A minibinder for phosphoribosyl-ATP pyrophosphatase

The target, phosphoribosyl-ATP pyrophosphatase from Chloroflexales (possibly one domain of the protein): MHQRNQQRVQSNVADQDQQAPPSYTAKLLAGGVDRIAKKVGEEAAEVIIAAKNRNSDELVYEVADLIYHTLVLLEDQQIALESVWKELERRASHTP

The starting binder, 75 residues long: SNWWSLSPDQQARVLAIGRRFMAQLRTASQDVFRRARAAGDDDEENARLERLLKRKIAVFLKRAMREIREVAAEN

Predicted starting complex, target first:
């Protein structure tokens, strides 16, 4: 529903005069693997920084952000999350 | 040394926690991605959905880590 255009029709110009927050997920998925992979790398660096700062809340936040971008990557590549878990289970069952 | 210091029973319980965590991530992410695709270029709705998923991930992770720590503390 386009609530922003239900008044006078100069394109519901209140919308044009205000910036909405950027749509991140849709832009990531539309940007394809290169954009998503870049964000994964950037968030991995933020996790390292948070760990070195010894801030538990910051670390949880950055790990959640890394997981989020990894989920976007898996969605882009049409890989079921369960496949990642099955690989971890396989490794846990095979001791070198 | 952490994984291999666990008994087979402890390892099984940690794997069960991990499987539940992955199922929670799958359910939440599939719901959010479906809604994000349906929202199209609605920037406000997509930003809201992104924040929602990130909060859910943090909650799931904190629970899983707490449960794993409890299993390991039995040593």
């Amino acid at each position: 529903m386009h609530q922003r255009n239900q008044q006078r029709v100069q394109s519901n110009v209140a919308d044009q005069d205000q910036q909405a927050p950027p749509s991140y997920t849709a832009k990531l998925l539309a940007g394809g693997v290169d954009r998503i992979a870049k964000k994964v790398g950037e968030e991995a660096a933020e996790v390292i920084i948070a760990a070195k700062n010894r801030n538990s809340d910051e670390l949880v936040y950055e790990v959640a952000d890394l997981i989020y971008h990894t989920l976007v990557l898996l969605e882009d590549q049409q890989i079921a999350l369960e496949s990642v878990w099955k690989e971890l289970e396989r490794r846990a069952s095979h001791t070198p | 040394s952490n994984w291999w210091s666990l008994s087979p029973d402890q390892q099984a319980r940690v794997l069960a926690i991990g499987r539940r965590f992955m199922a929670q991530l799958r359910t939440a992410s599939q719901d959010v991605f479906r809604r994000a695709r349906a929202a199209g270029d609605d920037d406000e709705e997509n930003a809201r959905l992104e924040r929602l998923l990130k909060r859910k991930i943090a909650v799931f992770l904190k629970r899983a880590m707490r449960e794993i720590r409890e299993v390991a503390a039995e040593n």

The site lies mostly on the target's helices. It takes in Tyr24 to Leu29, the stretch from Asp57 to Glu75, and the stretch from Leu81 to Ser93, with loop residues on either side at Ala20 to Ser23 and His94 to Pro96. The starting binder is mainly two helices joined by a loop, and the model cannot place it on the target with confidence.

All structures and outcomes here are computed estimates of binding, and none is measured. Each candidate is made from the best design so far and compared with it, and mutations always refer to the binder.

1. The first candidate combines L15I and R19I in the first helix with D43N in the second, and it ranks lower than the starting design. The mutations branch one side chain close to the backbone, replace a long cation with a hydrophobic group, and neutralize an acid. Neither design settles into a reliable position on the target, so there are no contacts to explain the difference. The starting design stays in place.

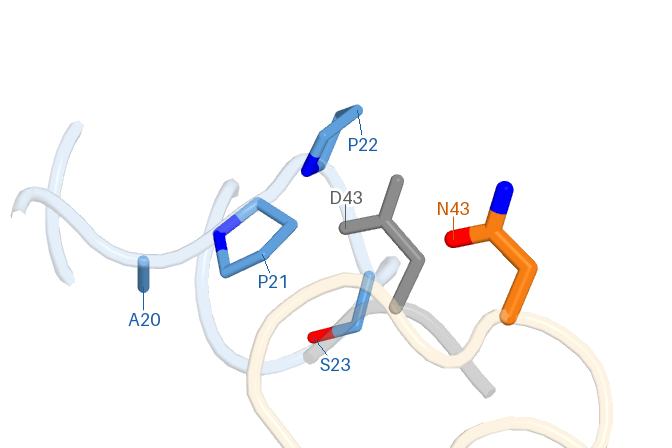
The binder's D43N mutation beside target residues Ala20, Pro21, Pro22 and Ser23, with the old side chain in gray, the new one in orange and the target's residues in blue. These views use one predicted model apiece and draw its polar contacts as dashes; the text follows the consensus of the predictions, so the two can differ.

2. With M22F, in the first helix, the design is predicted to bind far better. The binder with Met22 has no dependable placement, whereas Phe22 rests against the target's Leu81, Val84, Trp85 and Leu88. These residues form a hydrophobic patch along one face of a helix. Methionine is also nonpolar, but it is slender and flexible, and the broad, rigid ring of phenylalanine probably fills the patch well enough to anchor the whole binder. This candidate becomes the best design so far.

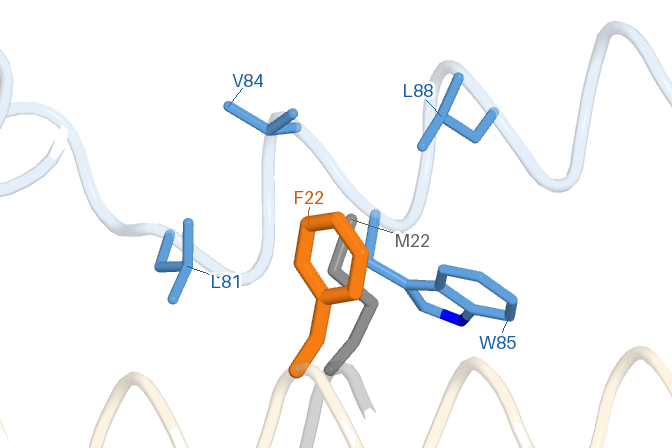
The binder's M22F mutation with target residues Leu81, Val84, Trp85 and Leu88.

3. K54R, in the second helix, comes out far behind in the prediction. The binder's Lys54 packs against the target's Asp65 and Tyr68 and forms a salt bridge with Asp65, and Arg54 does the same. The visible loss lies elsewhere, where the binder's Ala36 parts from the target's Thr25. The bulkier guanidinium group may shift how the helices sit in this particular design, though the local contacts do not account for so large a drop. The mutation is set aside.

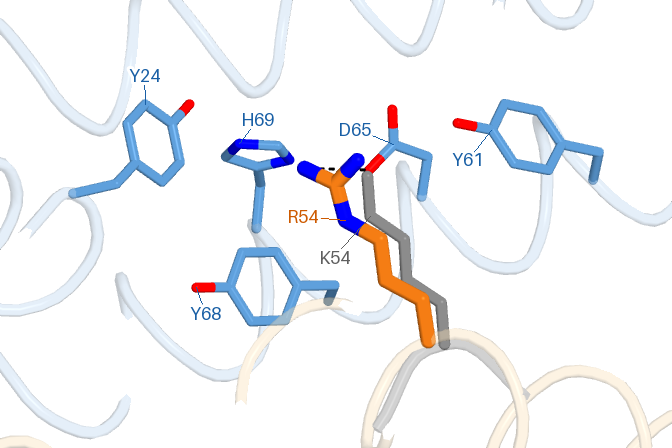
The binder's K54R mutation with target residues Tyr24, Tyr61, Asp65, Tyr68 and His69.

4. The charge reversal R26E, in the first helix, leaves the ranking about the same. The binder's Arg26 lies against the target's Leu81 and Glu82 and makes a salt bridge with the latter. Glu26 keeps the contact with Leu81 but brings a negative charge near Glu82, and the binder's Trp4 also loses touch with the target's His94. That all this costs so little suggests the salt bridge contributes little, as is common for ion pairs exposed to water. The best design so far is unchanged.

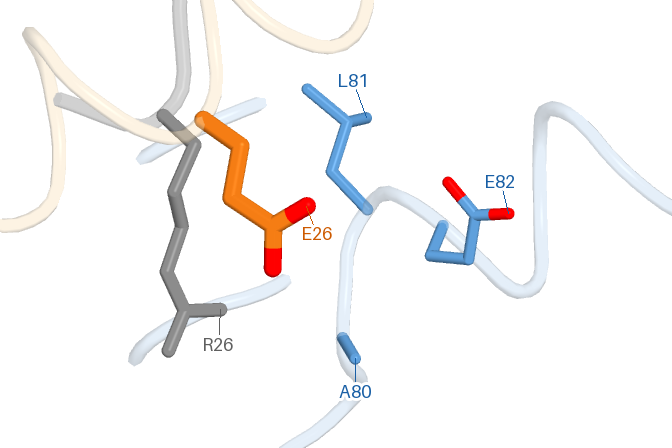
The binder's R26E mutation with target residues Ala80, Leu81 and Glu82.

5. Made together, R26E, L53V and K54R are computed to be favorable. Glu26 gives up the arginine's salt bridge and only grazes the target's Leu81. Val53 packs against the target's Tyr68 as Leu53 does, and Arg54 retains both Tyr68 and the salt bridge to Asp65. New contacts appear elsewhere: the binder's Leu25 meets the target's Leu71, its Val32 meets Thr25, and its Ala36 meets Ala26.

Since R26E alone is neutral and K54R alone is strongly unfavorable, the gain seems to depend on L53V or on the combination. A smaller residue at 53 might make room for the arginine and let the first helix settle closer, but L53V is not tested alone. All three mutations are carried forward.

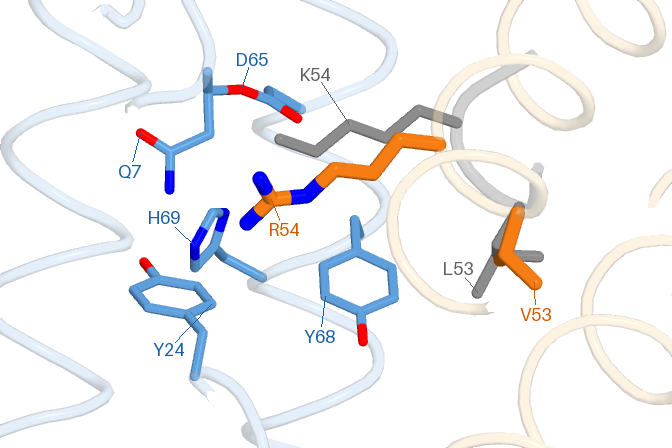
The binder's K54R and L53V mutations with target residues Gln7, Tyr24, Asp65, Tyr68 and His69.

6. L25V makes the design far less likely to bind, by the model. The binder's Leu25, one helical turn from Phe22, reaches the target's Ile67, Leu71 and Leu81. The shorter Val25 keeps Leu71 and Leu81 but misses Ile67. Other contacts shift too: the binder's Val32 leaves the target's Thr25, Trp4 moves from His94 to Thr95, and Glu26 leans more closely on Leu81. Hydrophobic character alone is evidently not enough, and this surface appears to need the reach of leucine. Leu25 stays.

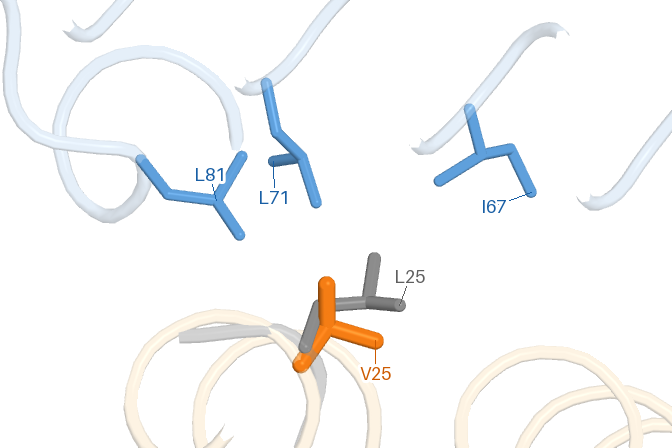
The binder's L25V mutation with target residues Ile67, Leu71 and Leu81.

7. A candidate carrying F22W, L25S and F33R ranks far lower, and the model can no longer dock it convincingly. All three positions are hydrophobic contacts on the first helix. Phe22 covers the patch around the target's Trp85, Leu25 lies against Ile67, Leu71 and Leu81, and Phe33 spans Thr25, Leu71, Val72 and Glu75. Enlarging the first while making the others polar or charged probably disrupts this continuous nonpolar face. The blame cannot be divided among them here, and none is kept.

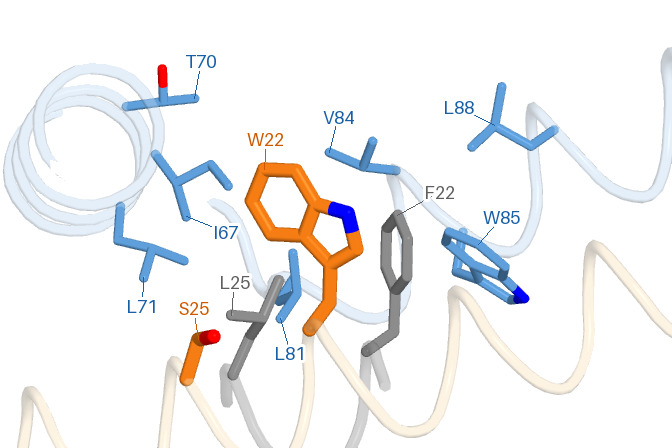
The binder's F22W and L25S mutations with target residues Ile67, Thr70, Leu71, Leu81, Val84, Trp85 and Leu88.

8. The prediction for E26A is unfavorable. Glutamate and alanine alike only brush the target's Leu81, so the position itself shows little change. One turn along, however, the binder's Gln30 loses its hydrogen bond to the target's Glu75. Given that arginine and glutamate perform about equally at 26, a long polar side chain of either charge may help support this edge of the interface. Glu26 is retained.

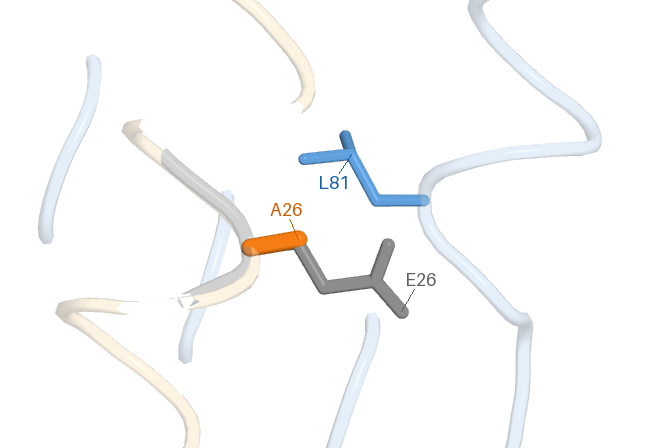
The binder's E26A mutation with target residue Leu81.

9. Combining L15K, L25A and D41K gives a candidate that is predicted to bind far worse and has no reliable placement. Before the change, the binder's Leu15 packs against the target's Trp85, Leu25 occupies its hydrophobic surface, and Asp41, in the loop between the helices, has no lasting contact. Cutting Leu25 back to a methyl group is a plausible cause, in view of the result with valine. The two new lysines may also contribute, and the whole set is dropped.

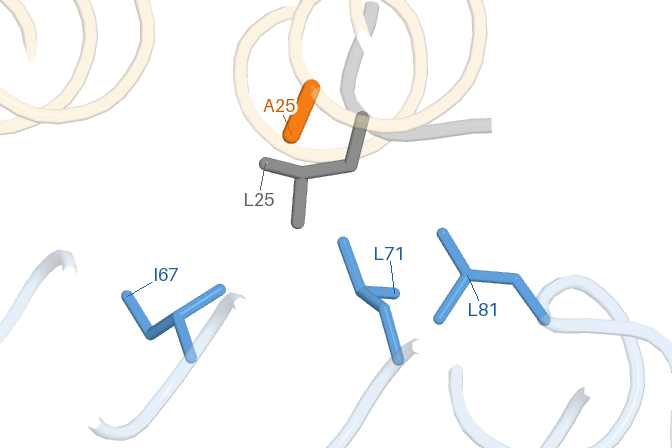
The binder's L25A mutation with target residues Ile67, Leu71 and Leu81.

10. A23S makes no appreciable difference to the ranking. Although it is next to Phe22 in sequence, position 23 keeps no steady contact with the target as either alanine or serine. Successive residues in a helix point about 100 degrees apart, so the neighbor of an anchor can lie outside the interface. The binder's Trp4 picks up a contact with the target's Thr95 without evident benefit, and Ala23 remains.

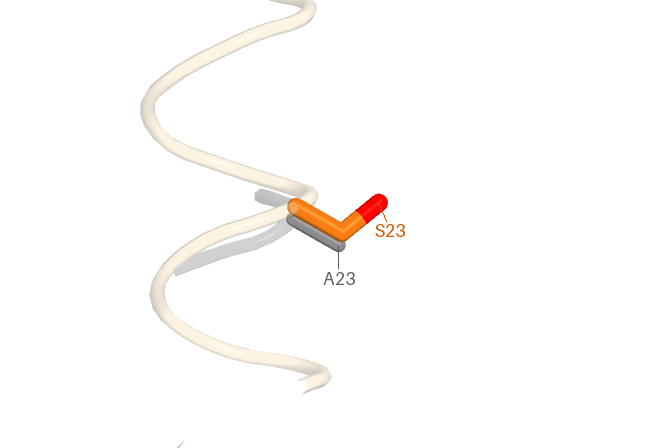
The binder's A23S mutation, with no target residue near enough to be drawn.

11. On its own, L25D puts the design far behind in the prediction. The packing of the binder's Leu25 against the target's Ile67, Leu71 and Leu81 gives way to a complex that the model cannot position with confidence. Aspartate is short, and its carboxylate would have to shed water against side chains that offer neither hydrogen bonds nor a countercharge. As with valine, the result points to a need for both length and nonpolar surface, and leucine is kept.

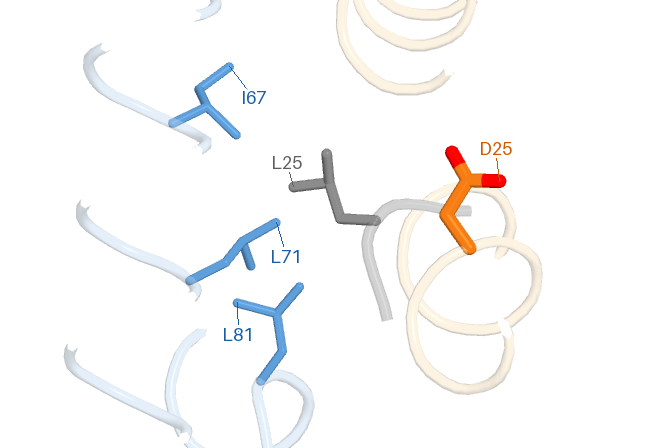
The binder's L25D mutation with target residues Ile67, Leu71 and Leu81.

12. F22W as a single mutation is computed to be strongly unfavorable. Trp22 touches the same target residues as Phe22, namely Leu81, Val84, Trp85 and Leu88, but the hydrogen bond from the binder's Gln30 to the target's Glu75 disappears. The larger indole may hold the first helix slightly off its seat. Touching the same neighbors does not guarantee an equally good fit, and phenylalanine keeps its place.

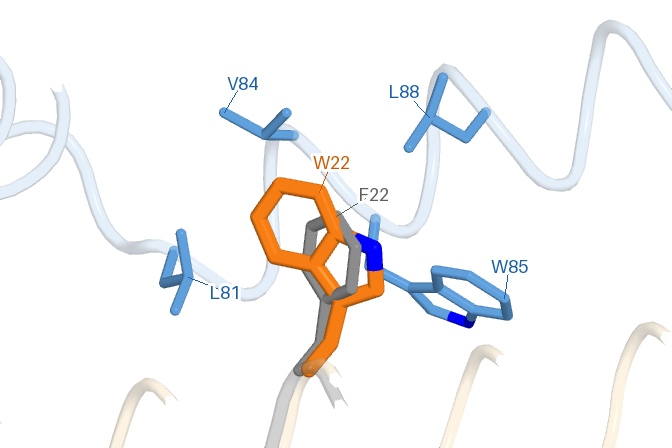
The binder's F22W mutation with target residues Leu81, Val84, Trp85 and Leu88.

13. With E50A, in the second helix, the model finds binding far less likely. The binder's Glu50 packs against the target's Tyr24 and hydrogen-bonds to both the side chain and the backbone of Thr25. Ala50 makes only glancing contact with Thr25 and Tyr68. These target residues, Tyr24 and Thr25, lie at the start of a helix, where unpaired backbone NH groups suit a carboxylate. Glu50 probably fixes the binder's orientation through these directional bonds, and it is retained.

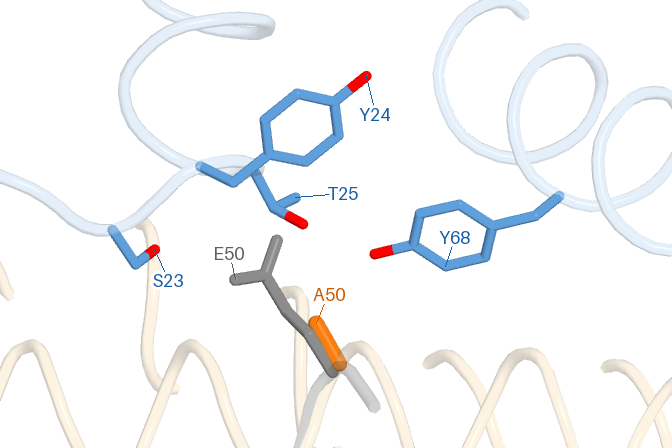
The binder's E50A mutation with target residues Ser23, Tyr24, Thr25 and Tyr68.

14. R19I, now tried alone, ranks far lower. The binder's Arg19 lies against the target's Trp85, whereas the Ile19 design has no trustworthy position on the target. Arginine can lay its long chain and flat, charged tip across an aromatic ring while staying partly in water. Isoleucine is more hydrophobic but lacks both the reach and the charge, which may explain the loss. Arg19 stays.

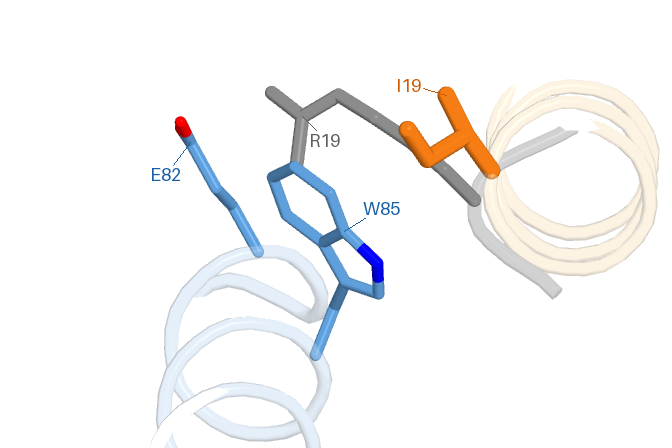
The binder's R19I mutation with target residues Glu82 and Trp85.

15. The loop mutation D41G comes out ahead in the prediction. Neither Asp41 nor Gly41 holds a contact with the target, and the only other change is that the binder's Arg37 stops packing against the target's Glu75. The contacts therefore do not explain the gain. Glycine can adopt backbone angles that other residues find difficult, so it may ease the turn between the helices. This candidate becomes the best design so far.

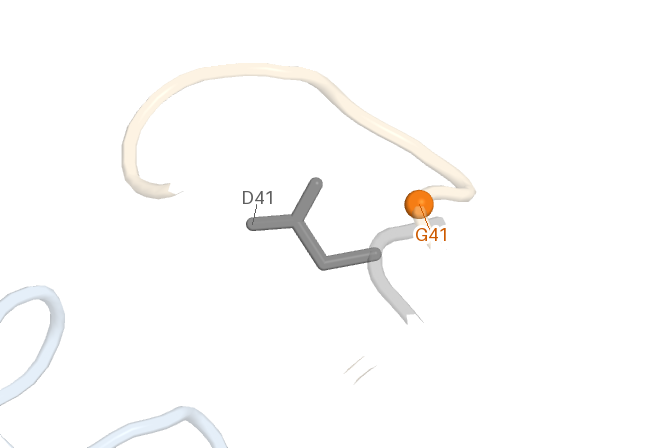
The binder's D41G mutation, with no target residue close enough to be shown.

16. After F60W, in the second helix, the design is predicted to bind better. Position 60 has no persistent contact with the target before or after the change. Any effect is presumably indirect, perhaps through the packing of the binder's own helices, but the interface offers no evidence for this. The mutation is carried forward.

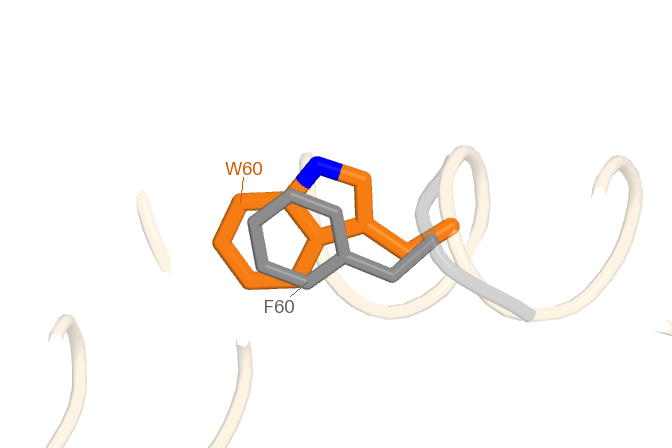
The binder's F60W mutation, with no target residue within drawing range.

17. A candidate with F22I, A47S and K62F falls far behind in the prediction. Ile22 still meets the target's Leu81 and Trp85 but loses Val84 and Leu88, while the binder's Leu25 gains contact with Leu81. Ser47, like Ala47, scarcely reaches the target's Ser23. Phe62 keeps the lysine's packing against the target's Val60 but cannot form its salt bridge with Asp57. Both the poorly filled patch and the lost ion pair are plausible causes, and this candidate cannot separate them. None of the three is adopted.

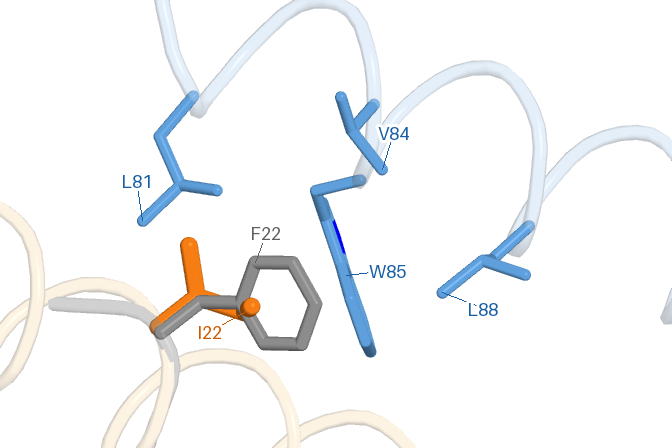
The binder's F22I mutation with target residues Leu81, Val84, Trp85 and Leu88.

The best design overall is candidate 16, which carries M22F, R26E, D41G, L53V, K54R and F60W. It ranks far higher than the starting design, and its interface is predicted with confidence.

The final sequence: SNWWSLSPDQQARVLAIGRRFFAQLETASQDVFRRARAAGGDDEENARLERLVRRKIAVWLKRAMREIREVAAEN

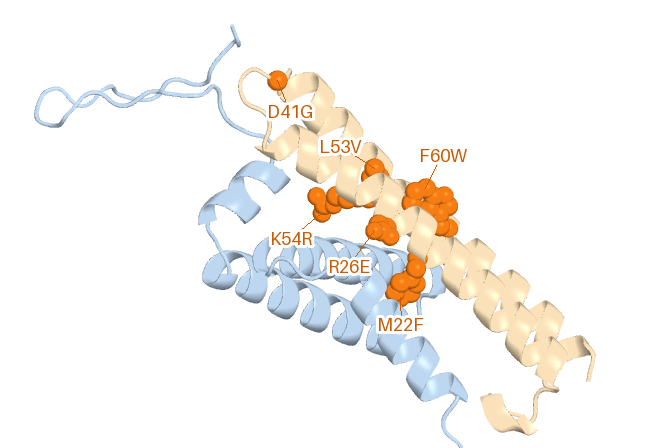
The final complex, with the target in pale blue, the binder in pale orange and the side chains that differ from the start as orange spheres.

Against this target, the predictions favor a well-fitted hydrophobic face on the binder's first helix. Position 22 does best as phenylalanine, set against the target's Leu81, Val84, Trp85 and Leu88, and position 25 as leucine, reaching Ile67 and Leu71. The binder's Phe33 extends this face toward Val72, and its Ile57 and Leu61 add packing from the second helix, although these residues are not tested individually.

Around that core, the model favors long polar side chains with specific partners. The clearest are the binder's Glu50, hydrogen-bonded to the target's Ser23 and Thr25, and its Arg19, which lies on Trp85 and pairs with Glu89 in the final complex. The binder's Arg37, Arg54 and Lys62 meet the target's Glu75, Asp65 and Asp57 respectively, though arginine at 54 is favored only in company with Val53 and Glu26. Away from the interface, glycine at 41 and tryptophan at 60 help for reasons the contacts do not reveal.

The predictions argue against a larger ring or a non-aromatic residue at 22, a shorter or charged residue at 25, isoleucine at 19, and alanine at 50 or, less severely, at 26.